# Fitting a nanobody to the strands and loops of IalB

How does a binder grip a surface where oily side chains sit among acidic ones? Covering the oily groups is favorable, but stripping water from a carboxylate is costly unless a polar partner replaces it. That is the problem posed by this site on invasion protein IalB, from Phyllobacteriaceae.

Target sequence: MEDARIRSGTLSRRASAMRLFTSMGMLFLASGVSPWLSPARAQENLIWHGRAEGGRASLSYGIPNSDYAPLSFSCTNDGKGVTFTYAHEPNQPCEGIKVEVLLQAAEIAVPITTFGFRLELDEEFLLQGRTHLDDRLVDLLTSGETLTVFVEDGSEEYPLDGARAAAMHLIERCKR

Starting nanobody, 112 residues: EVQLVESGGGLVQAGGSLRLSCVASGISLKNKVMAWYRQPPGNERDWVATIVEDFTLIADSVKGRFTVSRDNAKNTLYLQMNSLEPEDTATYYCWDNSGKIWGQGTLVTVSS

Predicted structure:
Amino acid sequence: MEDARIRSGTLSRRASAMRLFTSMGMLFLASGVSPWLSPARAQENLIWHGRAEGGRASLSYGIPNSDYAPLSFSCTNDGKGVTFTYAHEPNQPCEGIKVEVLLQAAEIAVPITTFGFRLELDEEFLLQGRTHLDDRLVDLLTSGETLTVFVEDGSEEYPLDGARAAAMHLIERCKR
Amino acid sequence: EVQLVESGGGLVQAGGSLRLSCVASGISLKNKVMAWYRQPPGNERDWVATIVEDFTLIADSVKGRFTVSRDNAKNTLYLQMNSLEPEDTATYYCWDNSGKIWGQGTLVTVSS
Repeated sequence: MEDARIRSGTLSRRASAMRLFTSMGMLFLASGVSPWLSPARAQENLIWHGRAEGGRASLSYGIPNSDYAPLSFSCTNDGKGVTFTYAHEPNQPCEGIKVEVLLQAAEIAVPITTFGFRLELDEEFLLQGRTHLDDRLVDLLTSGETLTVFVEDGSEEYPLDGARAAAMHLIERCKR
Repeated sequence: EVQLVESGGGLVQAGGSLRLSCVASGISLKNKVMAWYRQPPGNERDWVATIVEDFTLIADSVKGRFTVSRDNAKNTLYLQMNSLEPEDTATYYCWDNSGKIWGQGTLVTVSS
């Protein structure tokens, strides 16, 4: 079985974690740098969470109440479609780059055509595409299996724990 | 009971071509998401290509040189490799993503 260690170049982006913080004592040096200060480590607590506001619904895998969400699905009040957004920078990024993405969980596979753009504020590159929240996509998101996202420069795996409960508003507003 | 068996690897000169095969038994490849990975010597496995039905994805590093395909009647997955370079030297594996099943691998060596 292949471990989740084989991923796109995003694995090479992990910064070396500082080992356990060293001694303290009269460490004004260490008290100037709090060993318990770990906002970056909170990024490891990604969960599925949903929102429903003003007739709009979304489902995101990320840190609740923050901008960090590697994966999201959102619809508008009109329910005409679902926008898939994936935080991923391809090898040769440019505005409008067309990237095919394949979502898979269990025996369910959903291809989505995406187009890339860079956010102006934080320079994050996003892949965004429209699709329909049909039975296949709903079954994929609620399967409770591992989600694999294939792109042209690799694949990433994400848990689907909690996605069924988090997707309720999205399903009610956008399914079909 | 489910087995994936790769074949077609070997030694080839740079610029040459090879076609790898992966024969499945115990499962039908129709409608499954199948992939090719490769492991260069001393390195981790890297994704190469994915296919489901008629939809394919090819890794950027080999886009335009490699093609993935499937013959449902023979229950066989193929990887066509053209314009091979020494950096393509690796053991190539086929992968059933939903079943989490690897083949045994077939070695490709590209000489300069």

Every structure here is computed, and every gain, loss or tie is an estimate, not a measurement. Each mutant is built on the best design so far and compared with it. Substitutions are always in the binder, and numbering runs sequentially along each chain, without an antibody scheme.

## The CDR2 loop

Q: Take Phe55→Tyr. The starting design has no reliable pose, so Phe55 has no known partners. Does this help, hurt or make no difference?

A: It is predicted to be about neutral, and is not kept. The pose remains uncertain, so contacts cannot tell us what the added hydroxyl does.

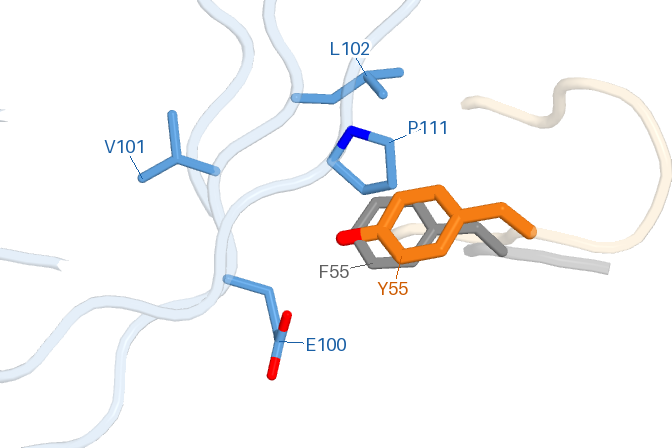
Phe55→Tyr with target Glu100, Leu102 and Pro111, showing the old side chain in gray, the new one in orange and target residues in blue. Only one of the repeated predictions is pictured each time, with dashes for its possible hydrogen bonds; a bond that most other predictions lack is treated as absent in the text.

Q: With Phe55→Asp + Ser98→Thr, in CDR2 and CDR3, neither original residue has assignable contacts. Does this mutant hold on as well as before?

A: No, it is predicted to hold on less well. There is still no dependable pose to explain why, and the two effects cannot be separated.

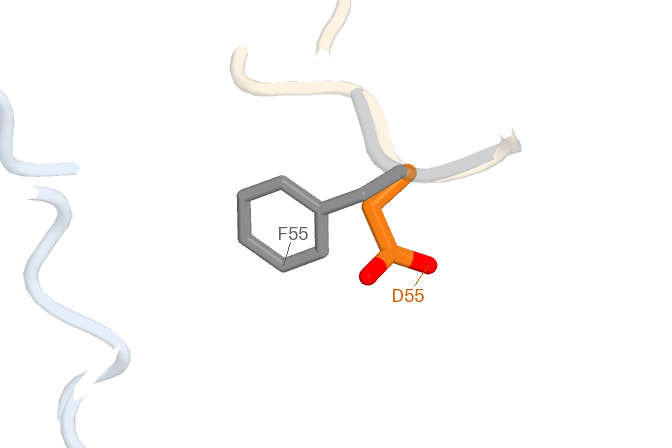
Phe55→Asp, with the old binder laid onto the new pose and no target residue close enough to draw.

Q: Leu57→Arg puts a charge on another CDR2 position whose partners are unknown. Good idea or bad idea for binding?

A: Bad idea, as modelled binding drops. The pose stays unresolved, leaving no structural explanation, and the starting design stands.

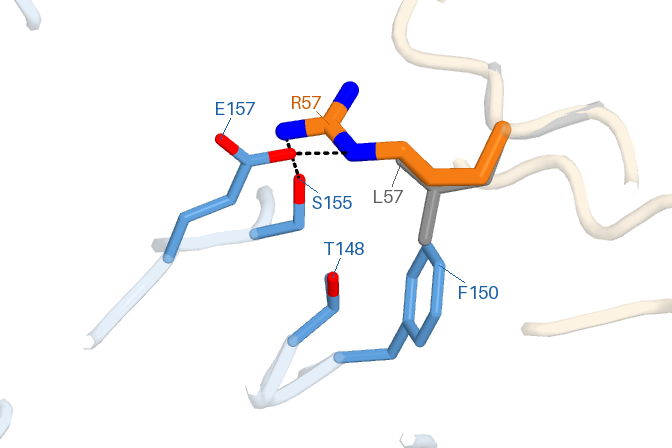
Leu57→Arg with target Thr148, Phe150, Ser155 and Glu157, the old binder laid onto the new pose.

## The CDR3 loop

Q: Ser98→Ala + Gly99→Arg replaces two small CDR3 residues, neither with established contacts. What is it likely to do to binding?

A: Likely enhance it greatly, and this becomes the best design so far. A credible pose appears, with binder Ala98 resting against target Ala106 and binder Arg99 forming a salt bridge to target Glu107. A small nonpolar contact beside a charge pair plausibly anchors the loop, though neither substitution can claim the credit alone.

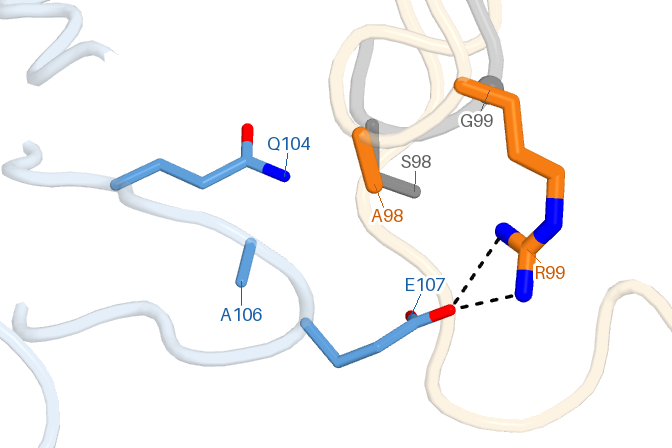
Ser98→Ala + Gly99→Arg with target Gln104, Ala106 and Glu107.

## CDR2 and CDR1 along the target's strands

Q: Val52→Thr alters a CDR2 residue that lies against target Leu102 and Ala109. Helps, hurts or neutral?

A: It helps in the prediction and is carried forward. Thr52 only grazes target Ala109, so its own contacts do not explain the gain. The binder shifts: its Val33 backbone hydrogen-bonds to target Glu107, its Tyr37 meets target Phe150 and its Glu44 meets target Arg5, while its Thr50 and Leu57 leave Phe150. The benefit may come from this reseating.

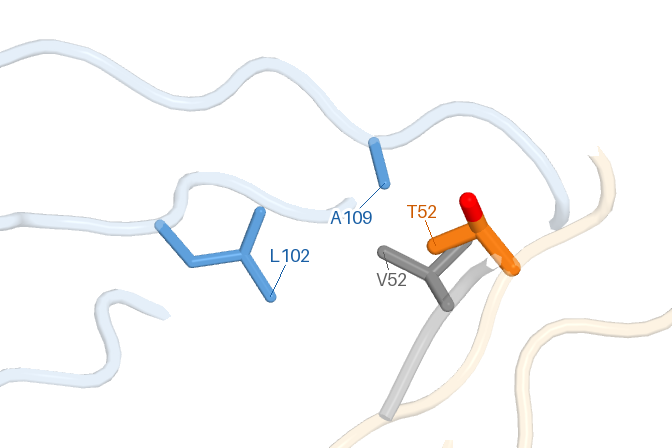
Val52→Thr with target Leu102 and Ala109.

Q: Thr50→Tyr enlarges a CDR2 residue that touches target Leu102. Does the mutant grip as well as before?

A: No, its predicted grip is far weaker. Tyr50 reaches both Leu102 and Phe150 on the target, but the pose moves. The binder loses its Val33 hydrogen bond and the contacts of its Tyr37 with target Ile6 and Phe150. The ring is probably too bulky to fit without displacing its neighbors.

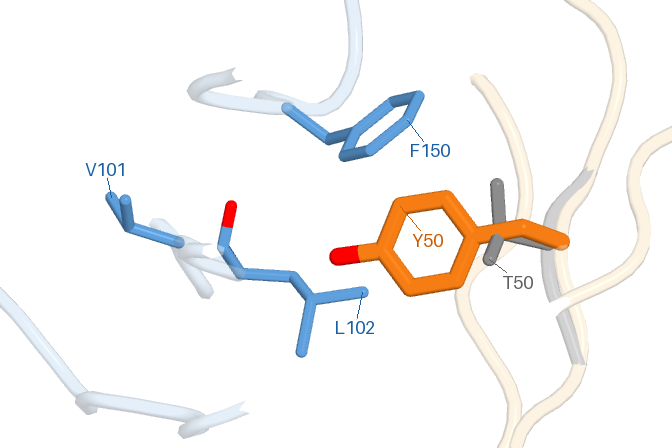
Thr50→Tyr with target Val101, Leu102 and Phe150, the old binder laid onto the new pose.

Q: Consider Val33→Asn in CDR1. The valine sits against target Gln104 and Glu107, and its backbone hydrogen-bonds to Glu107. Good idea or bad?

A: Bad idea: computed binding falls sharply, and the pose becomes unreliable. Asparagine could make the same backbone bond, so valine's branched, nonpolar side chain may be what holds this spot in place.

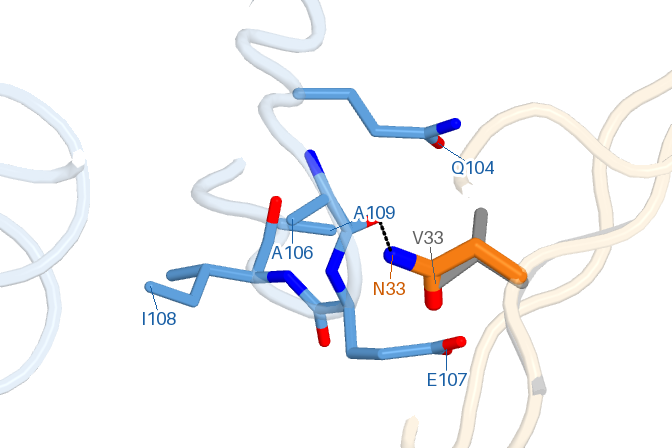
Val33→Asn with target Gln104, Ala106, Glu107, Ile108 and Ala109.

Q: In Asn31→Asp + Asp54→Phe, the old Asn31 just brushes target Glu107, while Asp54 forms a salt bridge with target Arg136. What is the likely effect?

A: Binding is expected to diminish greatly. Neither new residue finds a steady partner. Binder Trp47 and Ala59 gain contact with target Asp153, but binder Glu44 loses its salt bridge to target Arg5. The lost charge pairs may be responsible, although this mutant cannot separate its two substitutions.

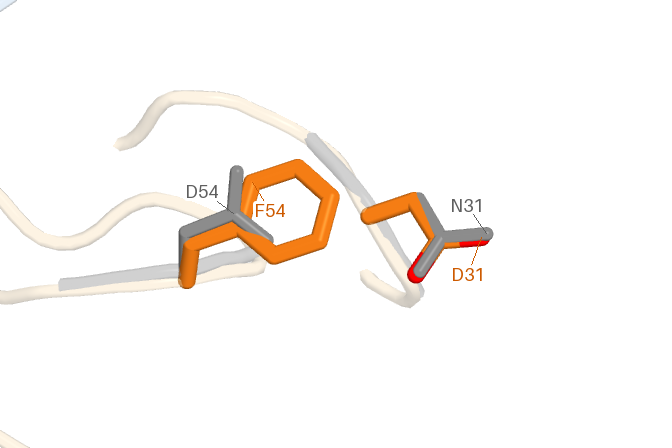
Asn31→Asp + Asp54→Phe, with the old binder laid onto the new pose and no target residue near enough to draw.

Q: Now Lys32→Phe + Ala59→Leu. Lys32 leans on target Glu107, and Ala59 skims target Glu152 and Asp153. Helps, hurts or neutral?

A: Neutral by prediction, so the pair is not adopted. Phe32 still touches target Glu107, and Leu59 settles against target Asp153. As the pose shifts, binder Thr50 and Leu57 replace Tyr37 on target Phe150, and the binder's Val33 hydrogen bond disappears. Gains and losses seem to cancel.

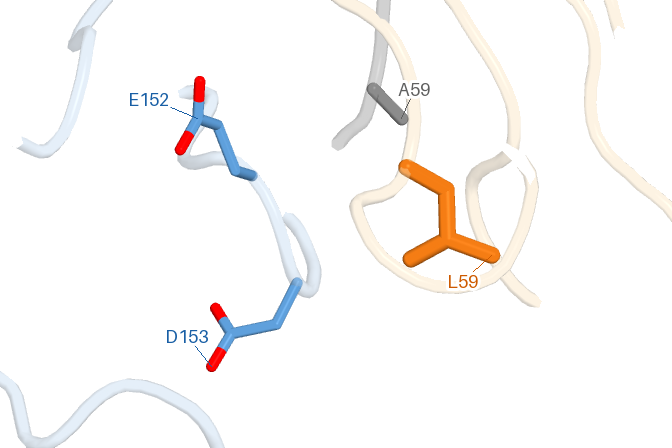
Ala59→Leu with target Glu152 and Asp153.

## The CDR3 contacts

Q: Ala98→Gly removes the methyl group that rests on target Ala106. Does the binder hold on as well?

A: No, it is predicted to hold on far less well, and no trustworthy pose remains. Glycine gives up the contact and makes the backbone more flexible, either of which could unsettle CDR3.

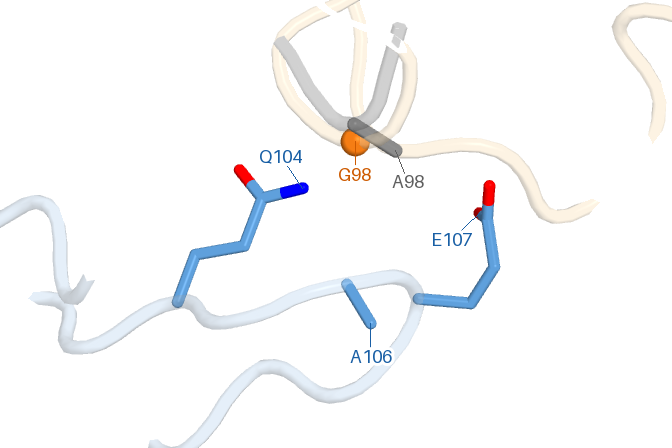
Ala98→Gly with target Gln104, Ala106 and Glu107.

Q: Asn97→Ser shortens a side chain that hydrogen-bonds to target Gln104 and Thr148. Good idea or bad?

A: Bad idea, since predicted affinity drops. Ser97 still touches target Gln104 but makes neither hydrogen bond, and binder Glu44 and Arg45 lose contacts around target Arg5, Ile6 and Arg7. Serine probably lacks the reach to bridge two strands as the amide does.

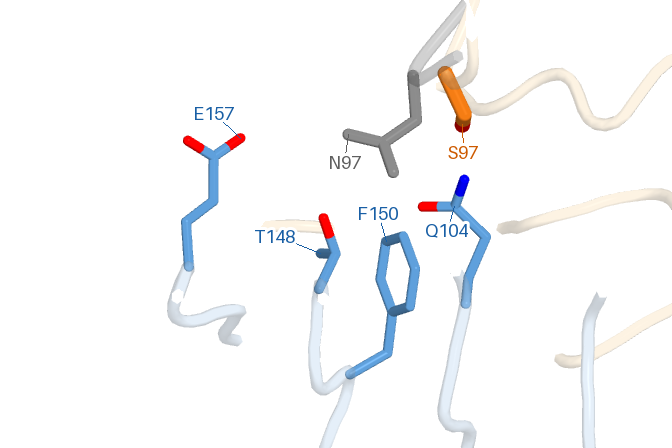
Asn97→Ser with target Gln104, Thr148, Phe150 and Glu157.

Q: With Ala59→His + Arg99→Tyr, Ala59 starts out lightly touching target Glu152 and Asp153, and Arg99 is paired with target Glu107. What is likely to happen to binding?

A: It likely weakens a great deal, and the computed pose is no longer dependable. Tyrosine cannot form arginine's salt bridge, which makes position 99 the natural suspect, but His59 may contribute too.

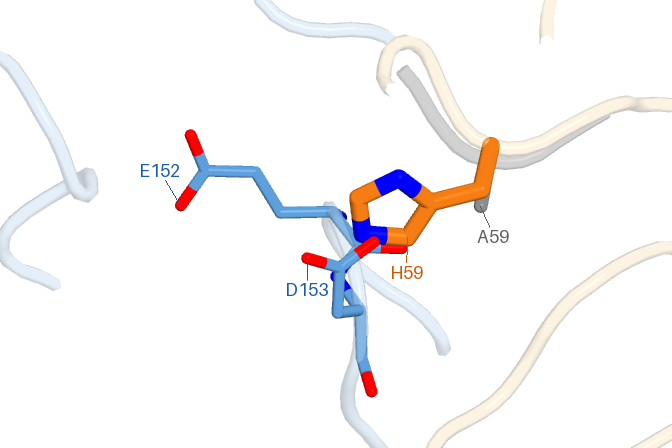
Ala59→His with target Glu152 and Asp153, the mutant laid onto the earlier design's pose.

## CDR2 and the rim of the interface

Q: Phe55→Tyr returns, now in a design where Phe55 lies on target Leu102 and Pro111. Helps, hurts or neutral?

A: It is predicted to help, and joins the best design so far. Tyr55 keeps both contacts and adds a hydrogen bond to target Glu100. Binder Thr50 gains target Phe150 and binder Thr52 gains target Leu102 and Ala109, while the binder's Val33 hydrogen bond and two Tyr37 contacts go. Tyrosine suits a border between oily and acidic surface. Its earlier neutral result suggests that the hydroxyl pays off only once the binder is seated.

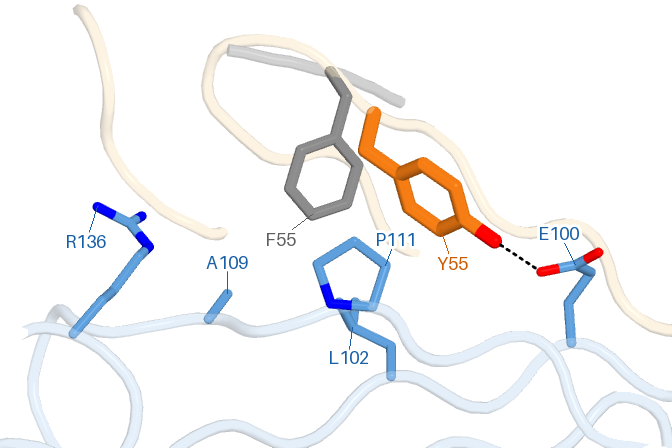
Phe55→Tyr with target Glu100, Leu102, Ala109, Pro111 and Arg136.

Q: In Ile58→Met + Asn97→Ser, Ile58 has only a glancing contact with target Glu152, while Asn97 bonds to target Gln104 and Thr148. Does the mutant hold on as well?

A: No, modelled binding is weaker. Met58 has no steady partner, and Ser97 again loses both hydrogen bonds. Binder Asp54 gains a salt bridge to target Arg136, but binder Tyr55 loses its bond to target Glu100. Asn97→Ser was unfavorable alone, so it may account for the decline.

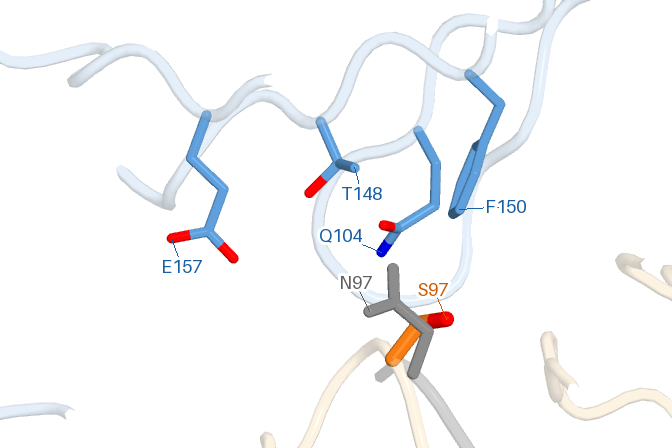
Asn97→Ser with target Gln104, Thr148, Phe150 and Glu157.

Q: Glu53→Gly trims a CDR2 residue with no lasting target contact. Good idea or bad?

A: Bad idea, with predicted binding falling. Gly53 has no steady contact either, but nearby Tyr55 loses its hydrogen bond to target Glu100. Glycine may loosen the loop that positions the tyrosine.

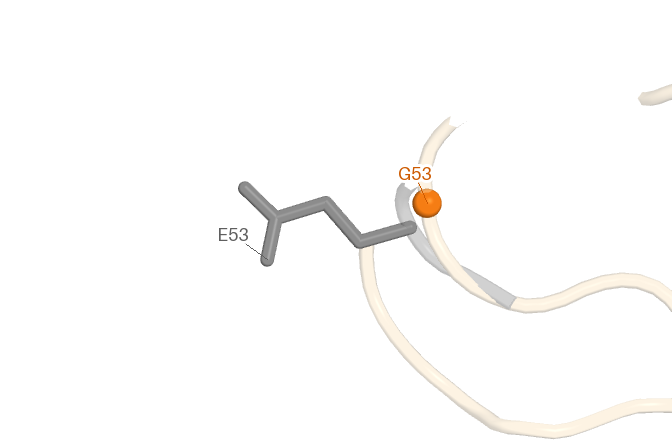
Glu53→Gly, with the old binder laid onto the new pose and no target residue close enough to draw.

Q: Asn31→Asp comes alone this time, at a CDR1 position that now has no steady partner. What is it likely to do?

A: Likely nothing, and it is not kept. Asp31 also stays clear of the target. This points toward Asp54→Phe as the cause of the earlier pair's predicted loss, though the surrounding design has since changed.

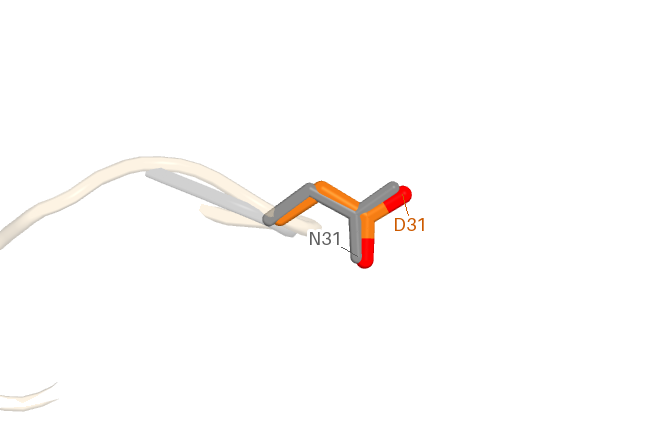
Asn31→Asp, with no target residue near enough to draw.

## The whole interface

The best design overall carries Val52→Thr + Phe55→Tyr + Ser98→Ala + Gly99→Arg. It has a confidently modelled interface and is predicted to bind far better than the start.

Final sequence: EVQLVESGGGLVQAGGSLRLSCVASGISLKNKVMAWYRQPPGNERDWVATITEDYTLIADSVKGRFTVSRDNAKNTLYLQMNSLEPEDTATYYCWDNARKIWGQGTLVTVSS

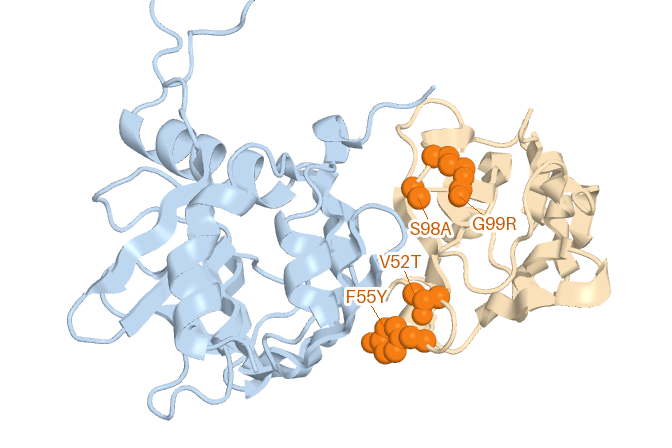
The final complex, with the target pale blue, the binder pale orange and the side chains that differ from the start as orange spheres.

So what does this target want? In CDR3, the predictions favor an amide at 97 to bridge target Gln104 and Thr148, alanine at 98 against target Ala106, and a positive charge at 99 facing target Glu107. In CDR1, they favor valine at 33 beside target Gln104.

Over the target's oily patch of Leu102, Ala109, Pro111 and Phe150, they favor compact threonines at binder positions 50 and 52, leucine at 57, and a tyrosine at 55 that also reaches target Glu100. Contacts never varied here complete the model: binder Trp47 covers target Phe150, and binder Asp46, Lys63 and Lys100 pair with target Arg7, Glu152 and Glu157, respectively.

The predictions argue against a bulky ring at binder position 50, asparagine at 33, serine at 97 and glycine at 53 or 98. Less certainly, they also warn against giving up the charges at 54 and 99.